# Nanobody recognition of the human PAC1 receptor

The target is the human pituitary adenylate cyclase-activating polypeptide type I (PAC1) receptor.

Target sequence: MGSMAHSDGIFKKEQAMCLEKIQRANELMGFNDSSPGCPGMWDNITCWKPAHVGEMVLVSCPELFRIFNPDQDMGVVSRNCTEDGWSEPFPHYFDACGFDEYESET

Starting nanobody (numbered sequentially along the chain): QVQLVESGGGLVQPGGSLRLSCAASGFTFGDHVMNWYRQVPGQGLEWVTSITPDGIPQYADSVKGRFTVSRDNPKSTVSLQMNSLKPEDTGVYYCMADDILAPFDDHWGQGTQVTVSS

The predicted pose of the binder on its target:
């Protein structure tokens, strides 16, 4: 097994760990018509835990992002859980963390 | 050792007021979103309110205009002022600390009973 495949496995492991945490957390939330919510989500950067409608979730920027902006305070990104699902990140990752988002937001 | 201790619950008549407090220790309070959840017997947890590390509050629609959350970071405390209480507000109120550096590593208090009844 090559070292390059092992390195790629590390990034896949991070995503897989997030999806597993989300699955477990979603089961515990018990969303329904009376208590609607936003399921947990992996957006290629951050593992967002599930939330109820009206709730805002905050996370700090990943440590790697801070390497590129060492003079700034630790950035924080938020998303609101709305009746229509998760909002976009606020601020956008570039503004909060100094990186452009991977791919388009869709 | 991480601890969250709620206090201030009790029995109050409809229209009355209560102030809940949550004292935190054993973690870096300023890195956490602080939350209040409540549980009515036989139902799941309902989110009530959150307040960010820098003091920005959010409220469930059912409590907007009646409840006010605040935090005192130097004292590692969060408070919930509950006014115009209704029987529907009855439940066990839990303080929860959400670590923005390690999402999913939530810390929960033991809860304090609030009963709104004639």

Every structure and binding outcome here is predicted by computation; none is measured.

## Trial 1: Ile100Asn

With Ile100Asn in CDR3, computed binding goes down. Isoleucine packs against the target's Leu58 and Val59 while its backbone hydrogen-bonds to Ser60. Asparagine hydrogen-bonds to target Ser60 and the Cys61 backbone, but the packing and backbone pairing disappear and the nanobody shifts. The new polar contacts seem a poor exchange for a close fit along this strand, and the starting sequence remains the working design.

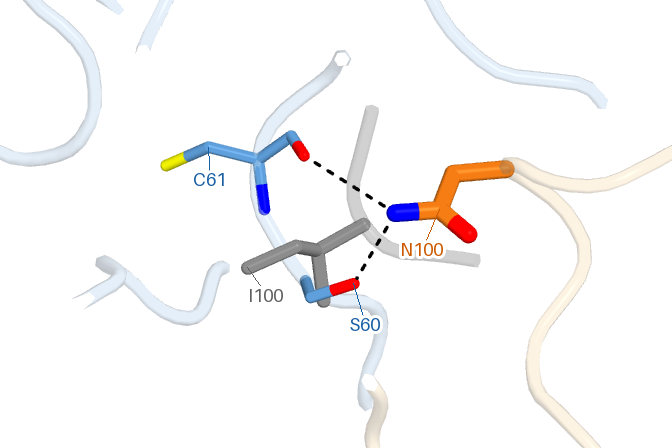
Ile100Asn near target Ser60 and Cys61, with the old binder laid onto the new pose, the old side chain gray, the new one orange and target residues blue. In every panel, a dashed line is a polar contact in that particular model; the description keeps to bonds found in a majority of the models.

## Trial 2: Asp98Glu and Pro103Leu

The CDR3 pair Asp98Glu and Pro103Leu underperforms in silico. In the working design, Asp98 forms a salt bridge with target Lys49, and Pro103 rests on target Val59. The variant cannot be placed reliably, so neither its contacts nor the responsible edit can be identified. Both edits are dropped.

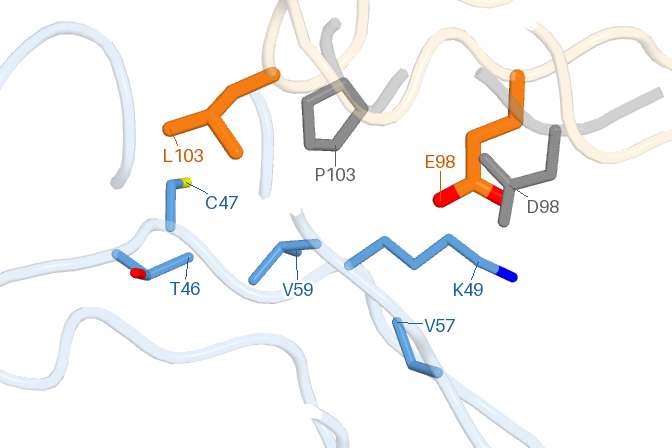
Asp98Glu and Pro103Leu with target Cys47, Lys49 and Val59.

## Trial 3: Leu101Pro

Leu101Pro, also in CDR3, makes the modelled interaction weaker. Leucine lies against target Met74, whereas proline finds no lasting contact, and the neighboring Ile100 loses one backbone hydrogen bond to target Ser60. Proline restricts the backbone and has no amide hydrogen to donate, which may disturb this stretch of loop. Leucine stays.

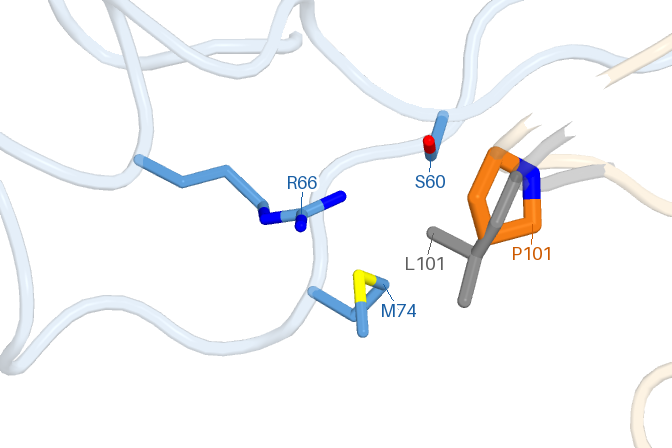
Leu101Pro with target Ser60, Arg66 and Met74.

## Trial 4: Gln58Arg and Ala102Pro

Combining Gln58Arg in CDR2 with Ala102Pro in CDR3 makes the modelled interaction stronger. Arginine keeps glutamine's packing on target Met56, and this longer hydrogen-bond donor also reaches target Asn80 and the Gly54 backbone. Where alanine has no stable contact, proline brushes target Thr46, Cys47 and Ser60 and may stiffen the loop. Elsewhere, the binder's Leu45 gains a backbone pairing with target Gly30. Either edit could account for the gain, and both enter the working design.

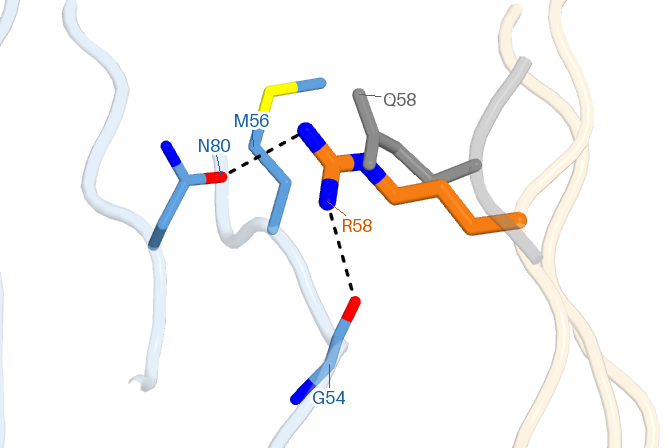
Gln58Arg with target Gly54, Met56 and Asn80.

## Trial 5: Pro103Phe

Pro103Phe in CDR3 outperforms the working design in silico. Proline by now touches Met17 and Lys21 on the target's helix; phenylalanine keeps both and adds target Cys18 and Cys47. A broad, nonpolar ring plausibly covers this sulfur-rich patch better. The binder's framework Leu45 also gains packing on target Leu28 and Met29. The edit is carried forward.

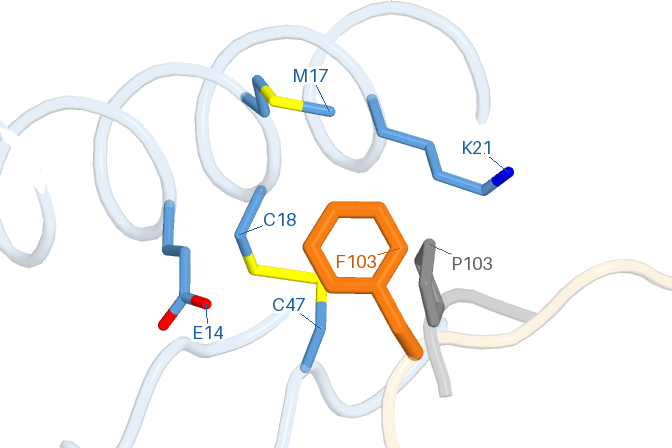
Pro103Phe with target Met17, Cys18, Lys21 and Cys47.

## Trial 6: Leu101Tyr

Computed binding goes down sharply with Leu101Tyr. Leucine now only grazes target Val59 and Ser60, while tyrosine packs on Ser60, and the binder's Asp105 gains a salt bridge to target Lys21. However, framework residues Tyr37 and Leu45 lose their packing in the target's Leu28–Met29 region. Accommodating the ring may cost contacts far from the edit. It is not kept.

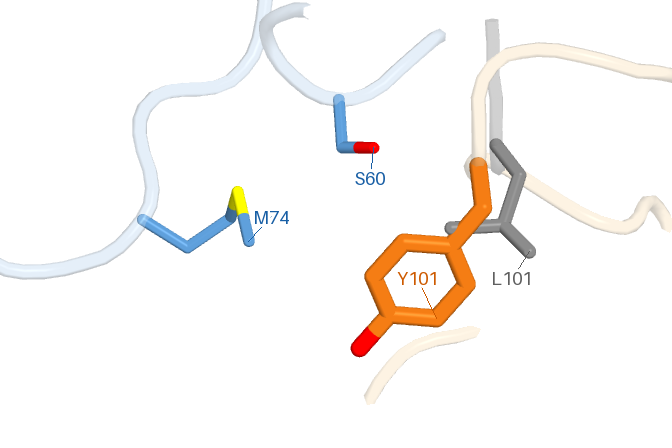
Leu101Tyr with target Ser60 and Met74.

## Trial 7: Leu101Val and Phe104Tyr

When Leu101Val and Phe104Tyr are made together in CDR3, the modelled interaction gets weaker. Valine, like leucine, makes little contact. Phe104 packs against target Lys21, Ile22, Ala25, Cys47, Trp48 and Lys49, but tyrosine retains only the backbone hydrogen bond to Lys21. The binder's Leu45 also lets go of target Leu28. This trial cannot apportion the loss, and neither edit is kept.

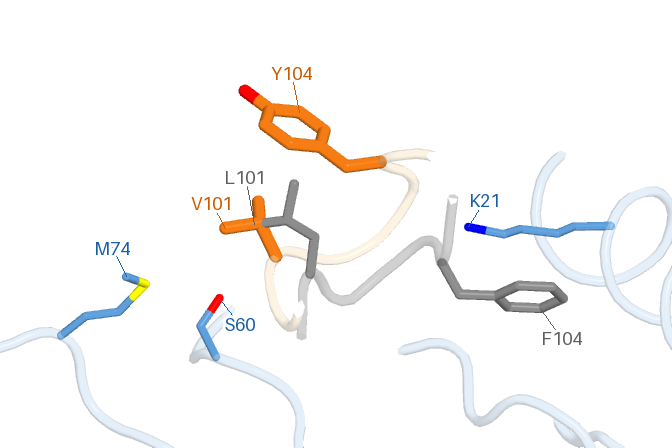
Leu101Val and Phe104Tyr with target Lys21, Ser60 and Met74, the old binder laid onto the new pose.

## Trial 8: Phe104Tyr

On its own, Phe104Tyr underperforms in silico. Tyrosine keeps the backbone hydrogen bond to target Lys21 and packs on Lys21, Cys47 and Lys49, but no longer on Ile22, Ala25 or Trp48. The added hydroxyl may be hard to fit into this largely nonpolar site. The edit is enough to cause a decline without Leu101Val, so phenylalanine stays.

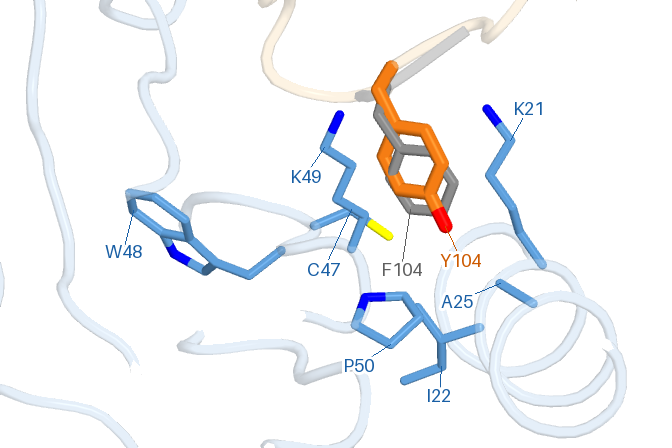
Phe104Tyr with target Lys21, Ile22, Ala25, Cys47, Trp48 and Lys49.

## Trial 9: Asp98Ser and Leu101Phe

Asp98Ser with Leu101Phe leaves the modelled interaction much weaker. Neutral serine reduces the salt bridge with target Lys49 to a hydrogen bond, phenylalanine only skims target Ser60, and the binder's Arg58 loses its bond to target Asn80. The result echoes that of the other ring tried at 101, but the lost charge could matter too. Both edits are discarded.

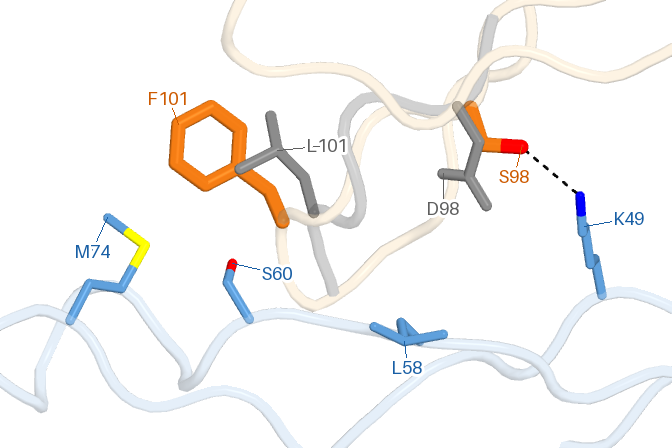
Asp98Ser and Leu101Phe with target Lys49, Leu58, Ser60 and Met74.

## Trial 10: Thr52Tyr

With Thr52Tyr in CDR2, computed binding goes up. Threonine scarcely reaches target Leu58, whereas tyrosine packs on both Met56 and Leu58 and hydrogen-bonds to the Met56 backbone. The binder's Val33 also settles against target Leu58. The larger side chain appears to cover a hydrophobic face of the strand that threonine leaves open. Tyr52 joins the working design.

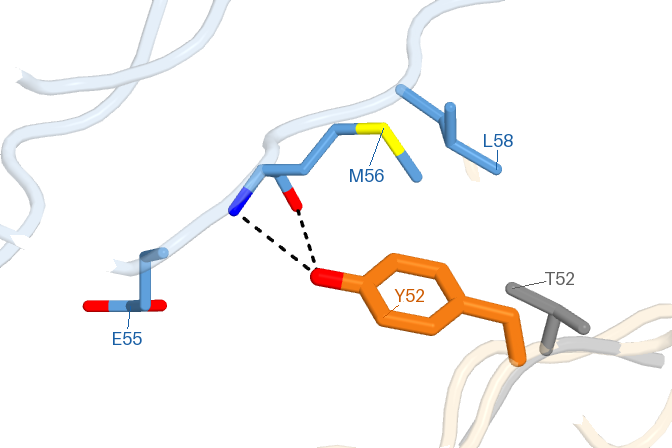
Thr52Tyr with target Glu55, Met56 and Leu58.

## Trial 11: Tyr52Phe

Tyr52Phe leaves computed binding about level. Phenylalanine preserves the packing on target Met56 and Leu58 but, lacking a hydroxyl, gives up the hydrogen bond. This suggests that the ring supplies most of the benefit here. The working design keeps tyrosine.

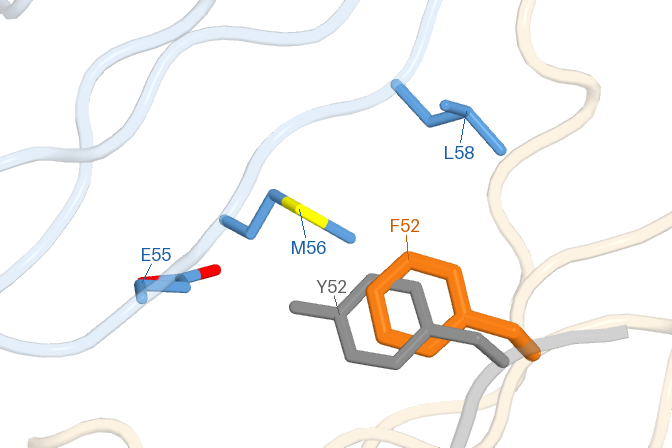
Tyr52Phe with target Glu55, Met56 and Leu58.

## Trial 12: Pro102Phe

Pro102Phe underperforms in silico by a wide margin. Proline sits lightly along the target from Val59 to Pro62, while phenylalanine holds no consistent contact. The binder's Phe103 also loses target Cys18, and Phe104 loses its backbone bond to target Lys21. Proline may matter by shaping the loop for its neighbors, or the larger ring may simply not fit. Proline is retained.

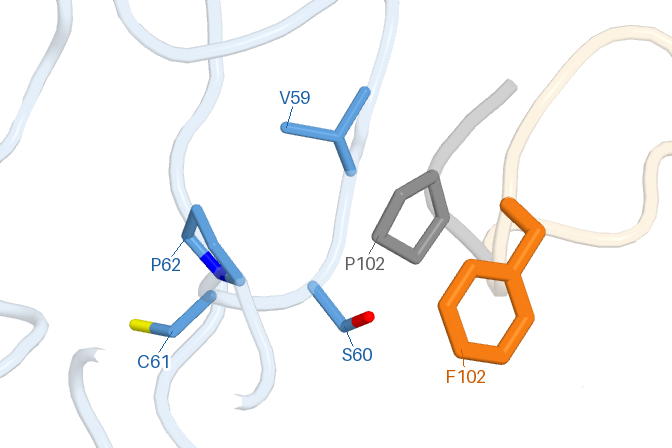
Pro102Phe with target Val59, Ser60, Cys61 and Pro62.

## Trial 13: Met96Glu and Ile100Ser

The modelled interaction gets far weaker with the CDR3 edits Met96Glu and Ile100Ser. In the working design, Met96 just touches target Lys49, while Ile100 packs on target Leu58 and pairs with the Ser60 backbone. The variant yields no trustworthy pose. A second polar residue faring badly at 100 fits a need for hydrophobic packing, but the new charge at 96 may be as responsible. Neither edit is adopted.

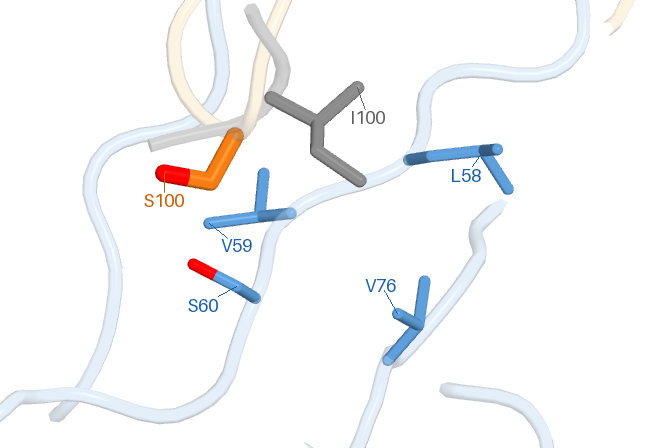
Ile100Ser with target Leu58, Val59, Ser60 and Val76, the variant laid onto the earlier design's pose.

## Trial 14: Pro102Gln and Phe103Arg

Computed binding goes down with Pro102Gln and Phe103Arg. Glutamine packs on target Val59, which proline only brushes. Arginine keeps none of phenylalanine's contacts, here with target Glu14, Met17, Cys18, Trp42 and Cys47, and the binder's Phe104 again loses its bond to target Lys21. A charge on a mostly nonpolar patch and a looser loop are both plausible causes. The working design is unchanged.

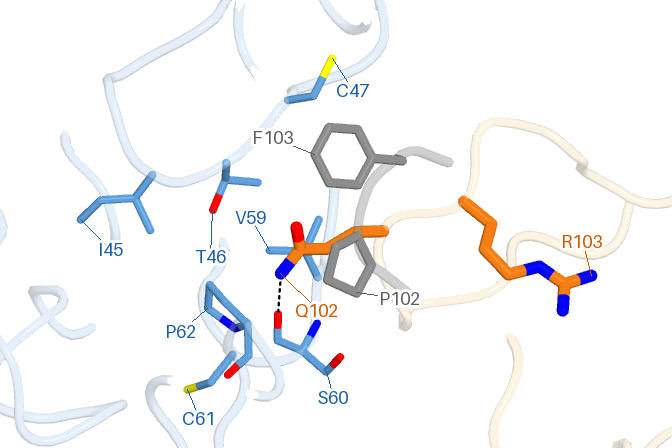
Pro102Gln and Phe103Arg with target Thr46, Cys47, Val59 and Ser60.

## Trial 15: Phe104Ser

Phe104Ser performs about as well in silico as the working design. Serine keeps the backbone hydrogen bond to target Lys21 but sheds all the ring's packing, on Lys21, Ala25, Cys47, Trp48 and Lys49. The contacts do not explain why this costs so little. Tyrosine's earlier decline may therefore reflect an awkward fit more than lost packing. Phenylalanine remains.

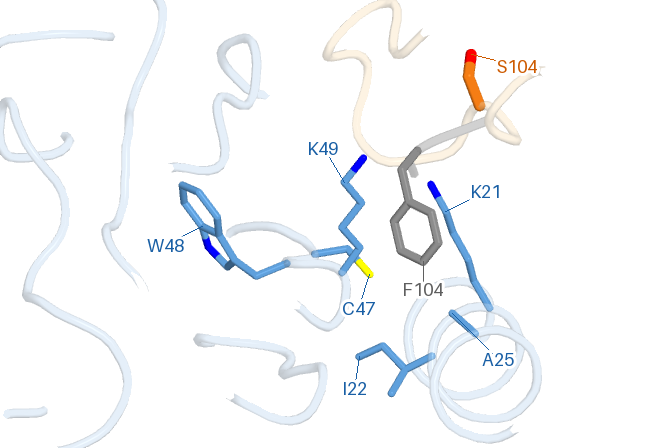
Phe104Ser with target Lys21, Ala25, Cys47, Trp48 and Lys49.

## Trial 16: Ile100Val

After Ile100Val, the modelled interaction is essentially unchanged. Valine preserves the backbone bonds to target Ser60 and the packing on Leu58, and also touches Val59. Both side chains are hydrophobic and beta-branched, a shape suited to strand pairing, which probably explains why valine is tolerated where asparagine is not. Isoleucine is kept.

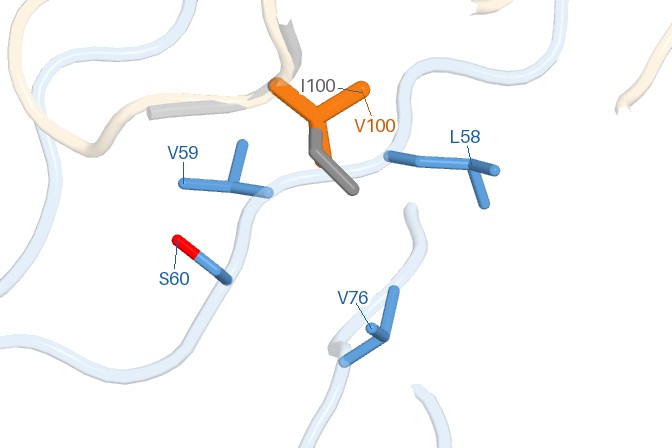
Ile100Val with target Leu58, Val59, Ser60 and Val76.

## Trial 17: Ser50Asn

Ser50Asn in CDR2 sends computed binding steeply down. Serine makes only glancing contact with target Glu55, yet with asparagine no dependable pose emerges. The larger amide may crowd the interface or disturb nearby binder residues, though there are no new contacts to confirm this. Serine stays.

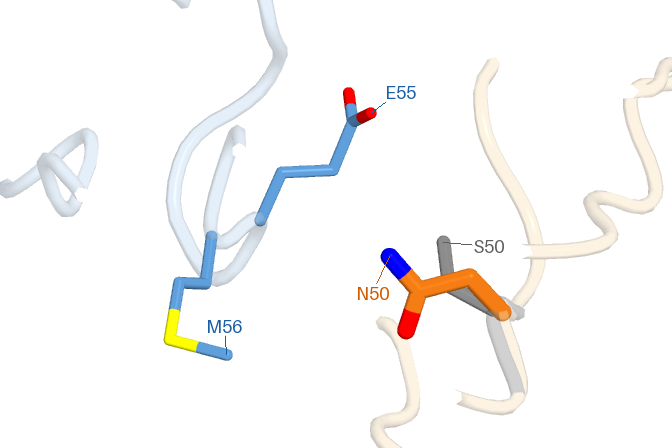
Ser50Asn with target Glu55 and Met56, the variant laid onto the earlier design's pose.

## Trial 18: Asp105Leu

The modelled interaction gets weaker with Asp105Leu in CDR3. Aspartate lies at the fringe of target Lys21, whereas leucine makes no persistent contact. The binder's Phe103 also loses target Cys18, and Leu45 loses target Met29. A negative charge near the lysine may help even without a steady salt bridge. The edit is dropped.

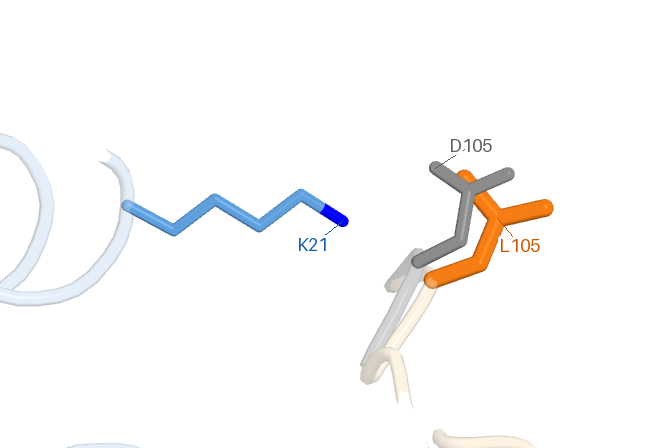
Asp105Leu with target Lys21.

## Trial 19: Pro53Asn

Pro53Asn in CDR2 makes no appreciable difference to computed binding. Both residues only graze target Leu58, and although the binder's Val33 loses its packing there, the position seems peripheral. The working design keeps proline.

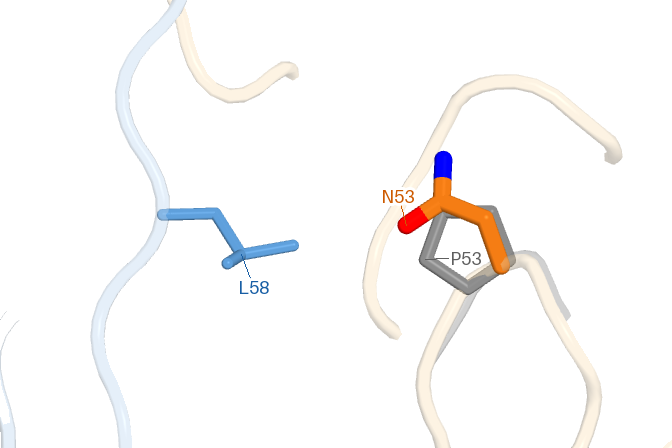
Pro53Asn with target Leu58.

## What this target wants from a binder

The best design carries Thr52Tyr, Gln58Arg, Ala102Pro and Pro103Phe. It far outperforms the starting nanobody in silico, and its interface is predicted with confidence.

Final sequence: QVQLVESGGGLVQPGGSLRLSCAASGFTFGDHVMNWYRQVPGQGLEWVTSIYPDGIPRYADSVKGRFTVSRDNPKSTVSLQMNSLKPEDTGVYYCMADDILPFFDDHWGQGTQVTVSS

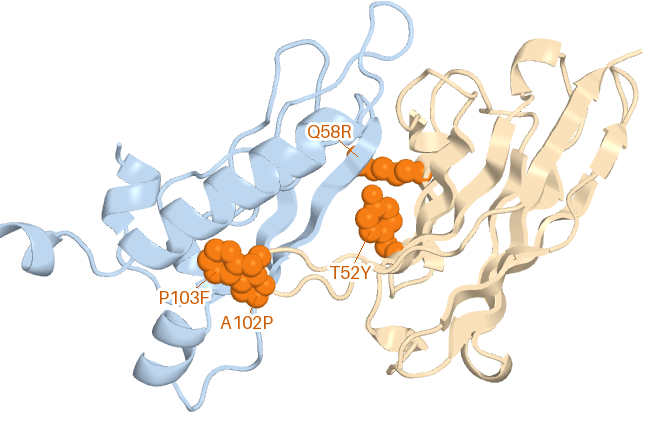
The whole final complex, with the target pale blue, the binder pale orange and side chains that differ from the start as orange spheres.

Along the target's Gly54–Ser60 strand, the predictions favor an aromatic ring at binder position 52, covering Met56 and Leu58, and isoleucine or valine at 100, whose backbone pairs with Ser60. Arg58 adds hydrogen bonds nearby, although its benefit is seen only together with Pro102. The binder's framework residues Tyr37, Leu45 and Trp47 extend the interface around target Leu28–Gly30 and His52–Glu55, but are not varied.

Beside the target's helix, the predictions favor phenylalanine at binder position 103, preceded by leucine at 101 and proline at 102. Position 104 accepts phenylalanine or serine despite their very different packing. The binder's Asp98 and Asp106 pair with target Lys49, though neither is tested alone, and aspartate is preferred to leucine at 105, near target Lys21.

The predictions argue against asparagine at binder positions 50 and 100, proline or tyrosine at 101, phenylalanine at 102 and tyrosine at 104. Added bulk pays at 52 and 103, where it meets nonpolar target surface. Light contact alone is no sign of room to grow, since larger residues at 50, 101 and 102 bring some of the steepest predicted losses.